The target is an acylphosphatase from Trypanosomatidae: MSVVSPENTTLKLRHIFVTGKVQGVFFRKYTQKTAREYGVTGWVRNTTDGRVEMVAEGTIEQIGFLERWCHSGSPRSSVTAVVADDIPQEEDRHVRRFTSFEIVS

The starting binder is a nanobody, numbered sequentially along its chain: DVQLQASGGGSVQAGGSLRLSCVASQNIDDLDSMGWYRQVPGSQRERVALIVADIIYYAGSVEGRFTISRDNAKNSIYLQMNNLKPEDSAVYYCRAKNLREYWGQGTQVTVSS

The site spans target strands and neighbouring loops. In the binder's CDR2, Val52, Ala53 and Ile55 cover a patch formed by target His15, Trp43 and Ile87, while binder Arg47, Leu50 and Tyr57 gather around target Pro88. Salt bridges join Asp32 of CDR1 to target Arg51, and Lys97 of CDR3 to target Asp85. All structures and outcomes are computed, not measured, with each effect drawn from comparing predicted interfaces.

## Variant 1

Changing Val52 to Phe, Tyr57 to His and Leu99 to Met is strongly disfavored by the calculation. Val52 originally fits against target His15 and Ile87, where a phenyl ring may be too bulky. The model finds no reliable placement for this variant, so the cause is uncertain.

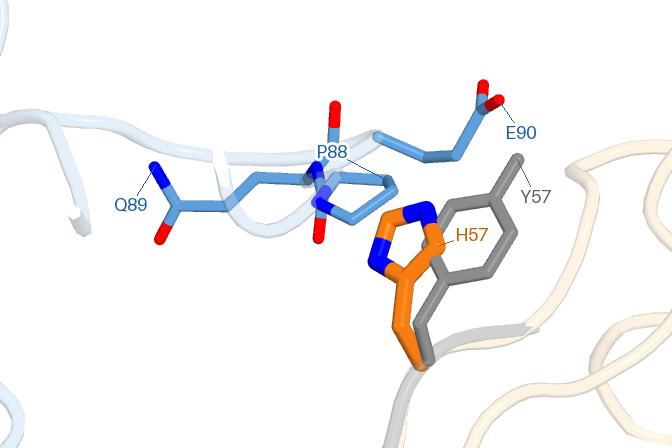
Tyr57 to His, overlaid on the earlier pose near target Pro88, Gln89 and Glu90, with the old side chain gray, the new one orange and target residues blue. Dashes in these pictures mark polar contacts in a single prediction; only those that persist from model to model count as bonds in the text.

## Variant 2

Val52 to Trp with Tyr57 to Phe is predicted to be very harmful. No dependable complex emerges. Tryptophan may crowd the space that valine fills, and phenylalanine lacks the hydroxyl with which Tyr57 can hydrogen-bond to target Glu90.

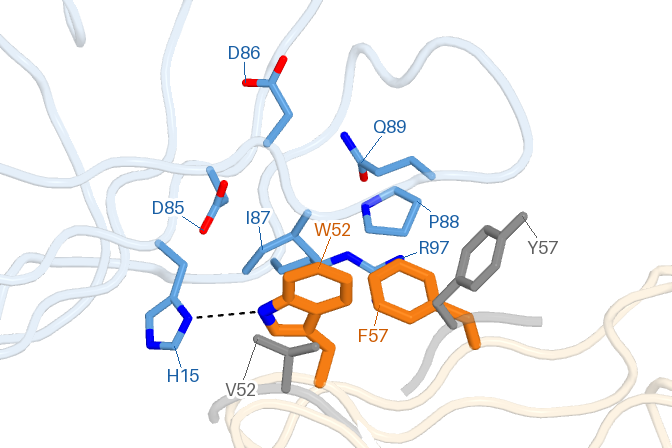
Val52 to Trp and Tyr57 to Phe, with target residues including His15, Ile87 and Pro88.

## Variant 3

Asp30 to Ala with Tyr57 to Asn is expected to hurt. Position 30, in CDR1, gives up only a glancing contact with target Thr48. Asn57 hydrogen-bonds to target Glu90 and the Pro88 backbone and still rests on Pro88, but loses tyrosine's packing against Gln89 and Glu90.

Elsewhere, binder Leu99 gains contact with target Asp49, but binder Ala53 leaves target His15, and binder Asp32 approaches the like-charged target Glu53. The hydrogen bonds apparently cannot offset these costs.

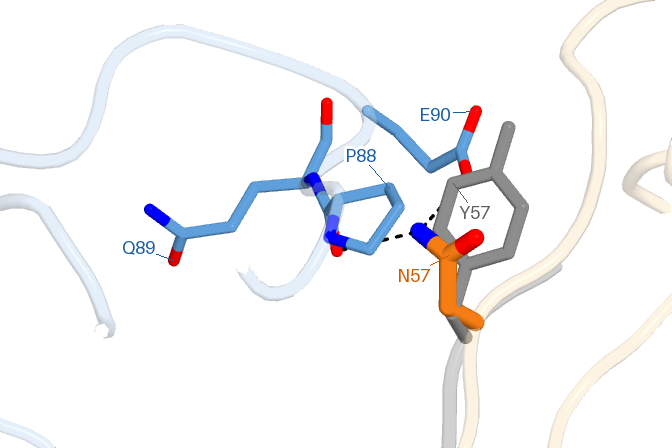
Tyr57 to Asn beside target Pro88, Gln89 and Glu90.

## Variant 4

With Tyr57 to Phe and Leu99 to Val, the nanobody is much less likely to bind, by the model. Its position on the target becomes uncertain. The missing hydroxyl may matter, as may shortening the CDR3 side chain that lies against target Arg51.

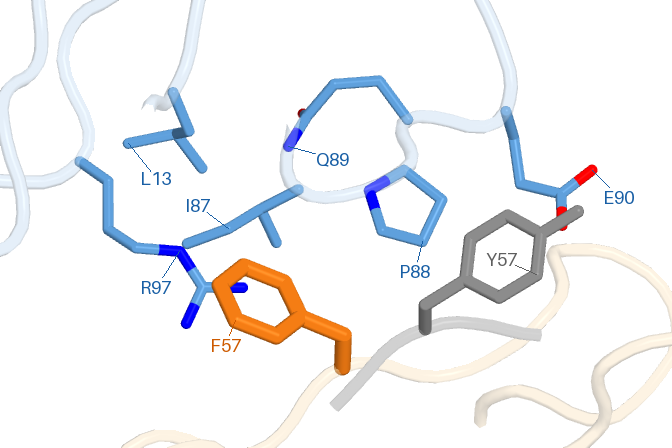
Tyr57 to Phe, with target residues including Pro88, Gln89 and Glu90.

## Variant 5

Combining Asp30 to Ala, Tyr57 to Trp and Leu99 to Met is favored by the calculation. Ala30 makes no lasting contact, and Met99 only grazes target Asp49 and Arg51. Trp57 keeps the packing on target Pro88 but gives up Gln89 and Glu90, so the Glu90 hydrogen bond appears dispensable. Meanwhile, binder Asp54 gains packing and a hydrogen bond with target Trp43.

A broad indole suits a proline ring, although no single substitution can be credited. All three carry forward in the best design so far.

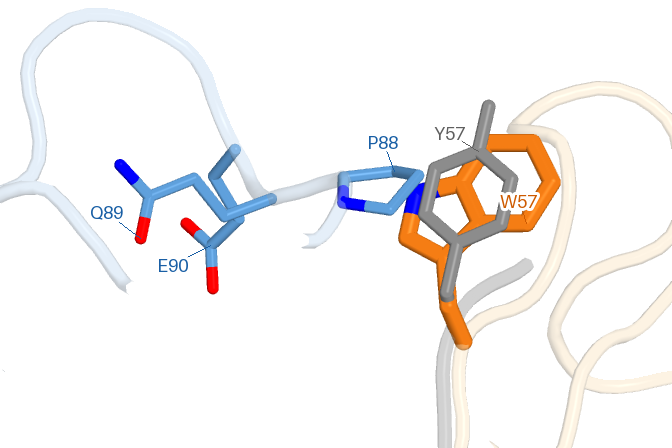
Tyr57 to Trp beside target Pro88, Gln89 and Glu90.

## Variant 6

Ile28 to Val with Met99 to Phe is predicted to be harmful. Neither residue at 28 engages the target, and Phe99 merely brushes target Arg51. Binder Asp54 loses its contacts with target Trp43, and binder Ile55 loses one with target Arg97, suggesting an unfavorable shift of CDR2.

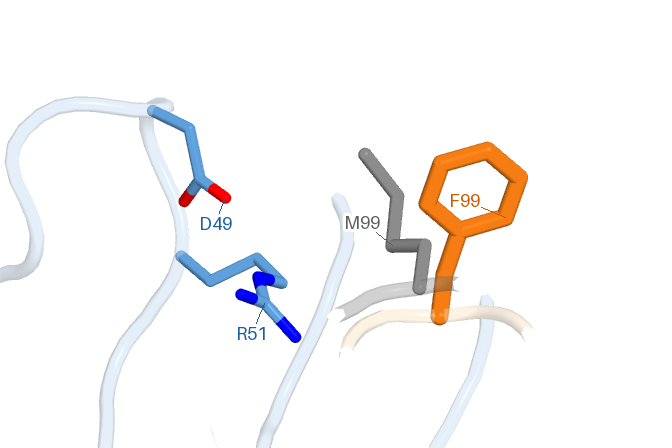
Met99 to Phe near target Asp49 and Arg51.

## Variant 7

Ala53 to Ser with Lys97 to Thr is expected to hurt greatly. The model cannot settle on a complex. Threonine cannot replace lysine's salt bridge to target Asp85, and serine brings a polar hydroxyl where alanine meets the rings of target His15 and Trp43. Either could be responsible.

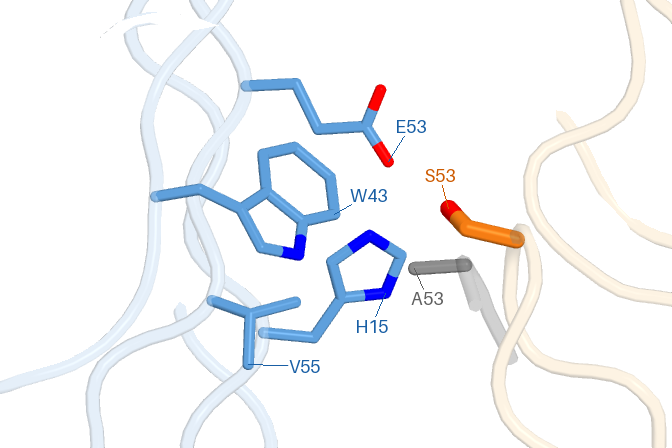
Ala53 to Ser, overlaid on the earlier pose near target His15, Trp43, Glu53 and Val55.

## Variant 8

The calculation strongly disfavors Asp32 to Trp, Leu50 to Phe and Ala53 to Gly together. It gives no trustworthy new contacts, but the old ones suggest reasons. Asp32 lies on target Phe17 and pairs with Arg51, a charge pairing that tryptophan cannot make. Glycine removes the methyl that meets target His15 and Trp43, and phenylalanine adds bulk beside target Pro88.

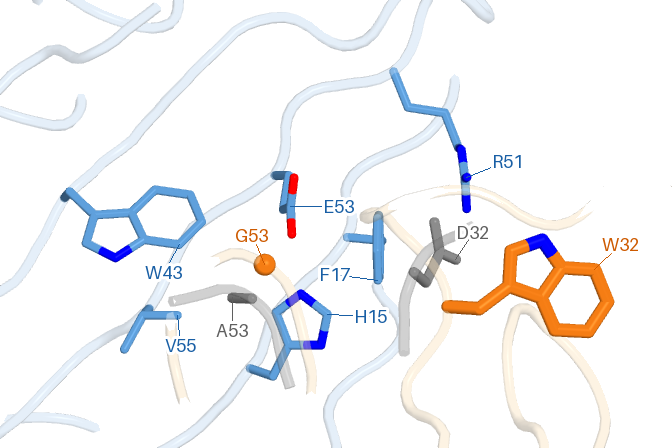
Asp32 to Trp and Ala53 to Gly, with target residues including His15, Phe17, Trp43 and Arg51.

## Variant 9

Leu50 to Ile with Ile55 to Val makes binding far less likely, by the model. In the best design so far, Leu50 touches target Pro88, and Ile55 nestles among target Leu13, Ile87 and Arg97. Moving a branch and removing one carbon leave no reliable pose, which suggests that shape matters here as well as hydrophobicity.

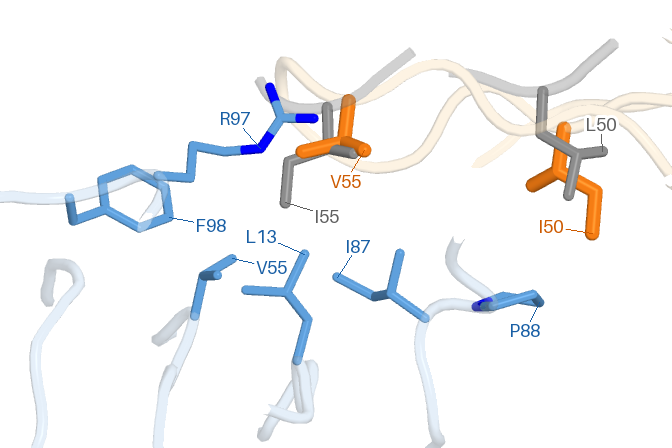
Leu50 to Ile and Ile55 to Val, with target residues including Leu13, Ile87, Pro88 and Arg97.

## Variant 10

Asn98 to Tyr with Met99 to Phe is predicted to be very helpful. Whereas Asn98 has no stable partner, the longer Tyr98 hydrogen-bonds to target Asp49. Phe99 packs against target Arg51, whose flat guanidinium group is a good partner for an aromatic ring.

Phe99 also appears in the disfavored variant 6, so any benefit from it may depend on Tyr98. Both substitutions join the best design so far.

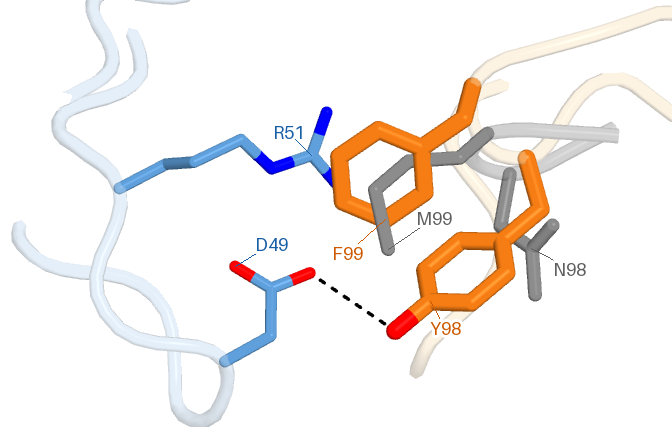
Asn98 to Tyr and Met99 to Phe near target Asp49 and Arg51.

## Variant 11

Reverting Trp57 to Tyr and Tyr98 to Asn is strongly disfavored by the calculation. Tyr57 recovers its contacts with target Gln89 and Glu90, and the backbone of binder Gly60 adds a hydrogen bond to that glutamate. However, the bond to target Asp49 disappears, and Phe99 loses its packing against target Arg51. This supports the inference that Tyr98 helps seat its neighbour.

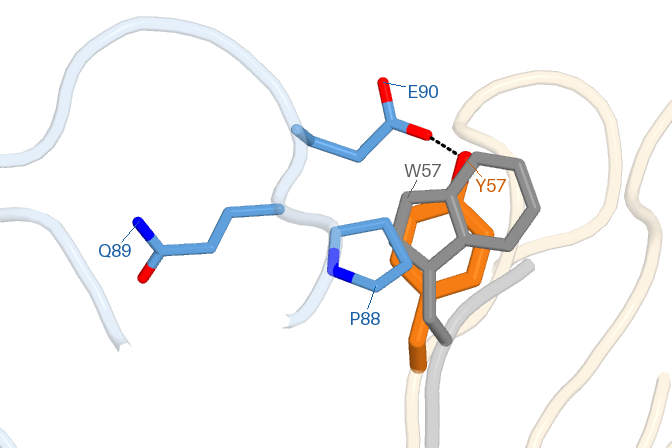
Trp57 to Tyr beside target Pro88, Gln89 and Glu90.

## Variant 12

Leu50 to Thr with Ile55 to Val is expected to hurt badly. No convincing pose remains, perhaps because shorter side chains leave gaps at target Pro88 and Ile87. Val55 is shared with variant 9, but both variants also alter position 50, so the effects cannot be separated.

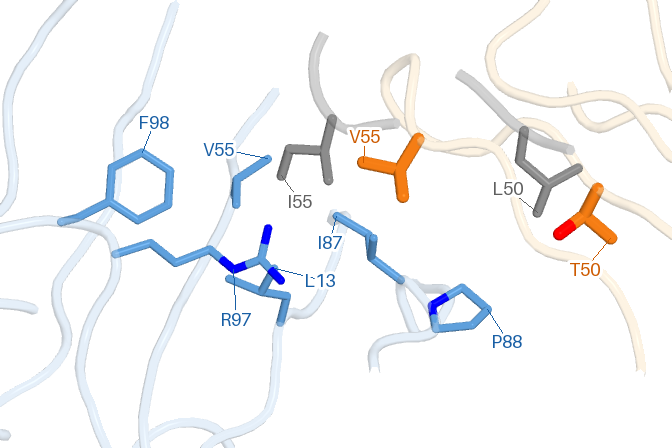
Leu50 to Thr and Ile55 to Val, with target residues including Leu13, Ile87, Pro88 and Arg97.

## Variant 13

Ile28 to Val with Asp29 to Ser is predicted to be harmless, though without benefit. These CDR1 positions make no persistent target contact before or after, which probably explains their tolerance. The substitutions are not kept.

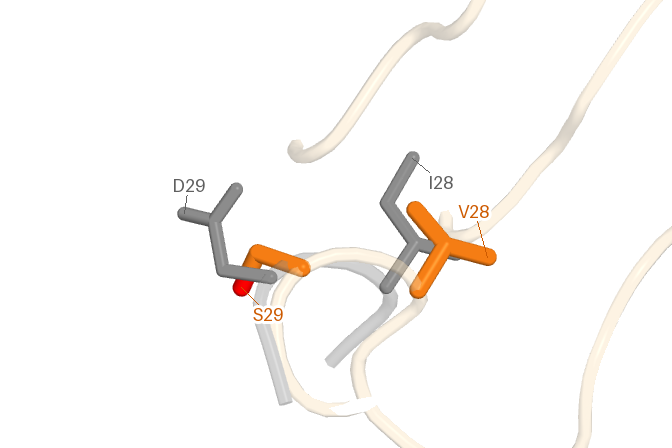
Ile28 to Val and Asp29 to Ser, with no target residue near enough to draw.

## Variant 14

Asp29 to Ser, Arg100 to Lys and Glu101 to Asn leave the nanobody about as likely to bind, by the model. None of these residues, old or new, holds a contact with the target, so the two lost negative charges seem unimportant. The best design so far is unchanged.

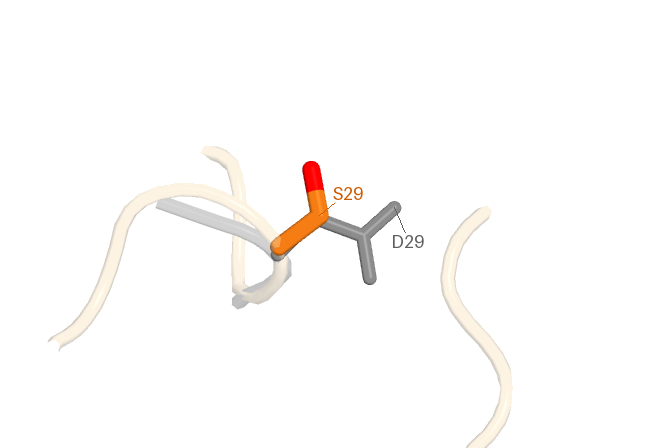
Asp29 to Ser, with no target residue within drawing range.

## Variant 15

Changing Asp32 to Thr, Tyr98 to Leu and Phe99 to Pro is predicted to be very harmful. The complex cannot be placed with confidence. The substitutions remove the charge and the ring that meet target Arg51, along with the hydroxyl available to target Asp49. Proline may also distort CDR3.

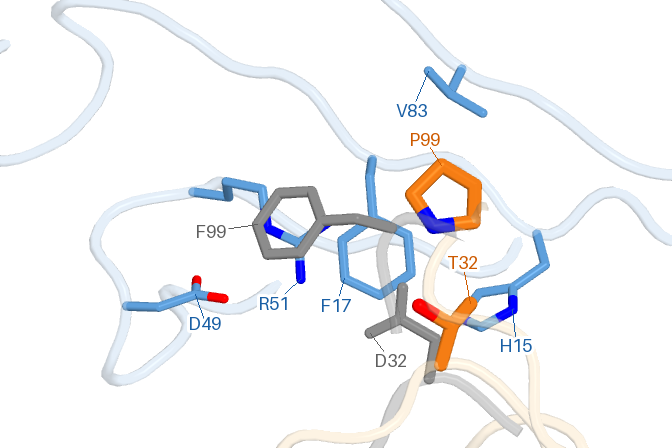
Asp32 to Thr and Phe99 to Pro, with target residues including Phe17, Asp49 and Arg51.

## Variant 16

Val52 to Met, Ala53 to Gln and Phe99 to Glu are together heavily disfavored by the calculation. No reliable pose is found. The longer CDR2 side chains may overfill the space at target His15, Trp43 and Ile87. Glutamate could in principle pair with target Arg51, but it sacrifices aromatic packing and may be repelled by target Asp49.

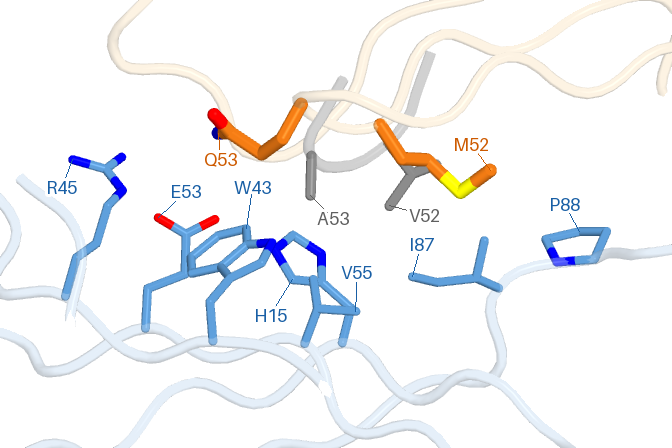
Val52 to Met and Ala53 to Gln, overlaid on the earlier pose with target residues including His15, Trp43 and Ile87.

## Variant 17

Asp32 to Glu, Ile55 to Tyr and Tyr98 to Glu are together expected to hurt severely. Again the arrangement is unresolved. Glu32 keeps the charge but may misalign the bridge to target Arg51, Tyr55 may crowd target Leu13 and Ile87, and Glu98 would bring a like charge toward target Asp49.

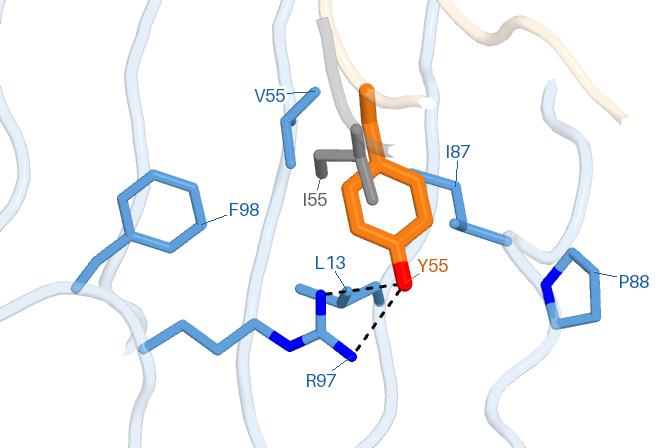
Ile55 to Tyr, with target residues including Leu13, Ile87 and Arg97.

## The resulting design

The best design overall is variant 10: DVQLQASGGGSVQAGGSLRLSCVASQNIDALDSMGWYRQVPGSQRERVALIVADIIWYAGSVEGRFTISRDNAKNSIYLQMNNLKPEDSAVYYCRAKYFREYWGQGTQVTVSS

It carries Asp30 to Ala, Tyr57 to Trp, Asn98 to Tyr and Leu99 to Phe. Its interface is confidently modelled, and the calculation strongly favors it over the start.

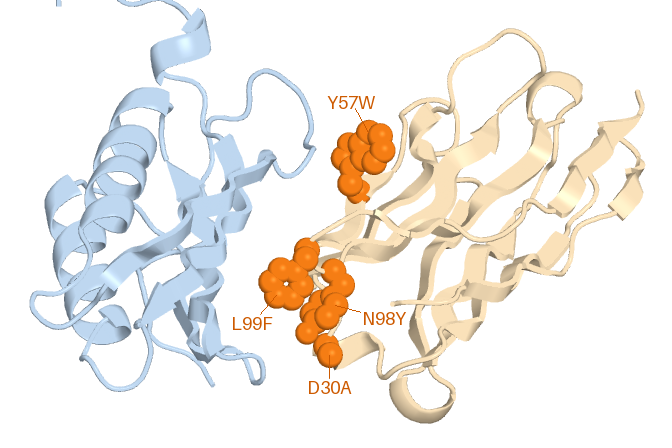
The whole final complex, with the target pale blue, the binder pale orange and side chains that differ from the start as orange spheres.

For this target, the predictions favor a closely fitted, nonpolar CDR2. Small Val52 and Ala53 cover target His15, Trp43 and Ile87, Ile55 reaches target Leu13, Ile87 and Arg97, and Leu50 and Trp57 join framework Arg47 around target Pro88. They also favor keeping binder Asp32 and Lys97 opposite target Arg51 and Asp85, and an aromatic pair in CDR3, with Tyr98 hydrogen-bonding to target Asp49 and Phe99 lying against target Arg51.

Binder positions 28, 29, 100 and 101 tolerate the substitutions tried. The predictions argue against enlarging 52 or 53, reshaping 50 and 55, removing the salt bridges or breaking up the aromatic pair, although each warning rests on substitutions made in combination.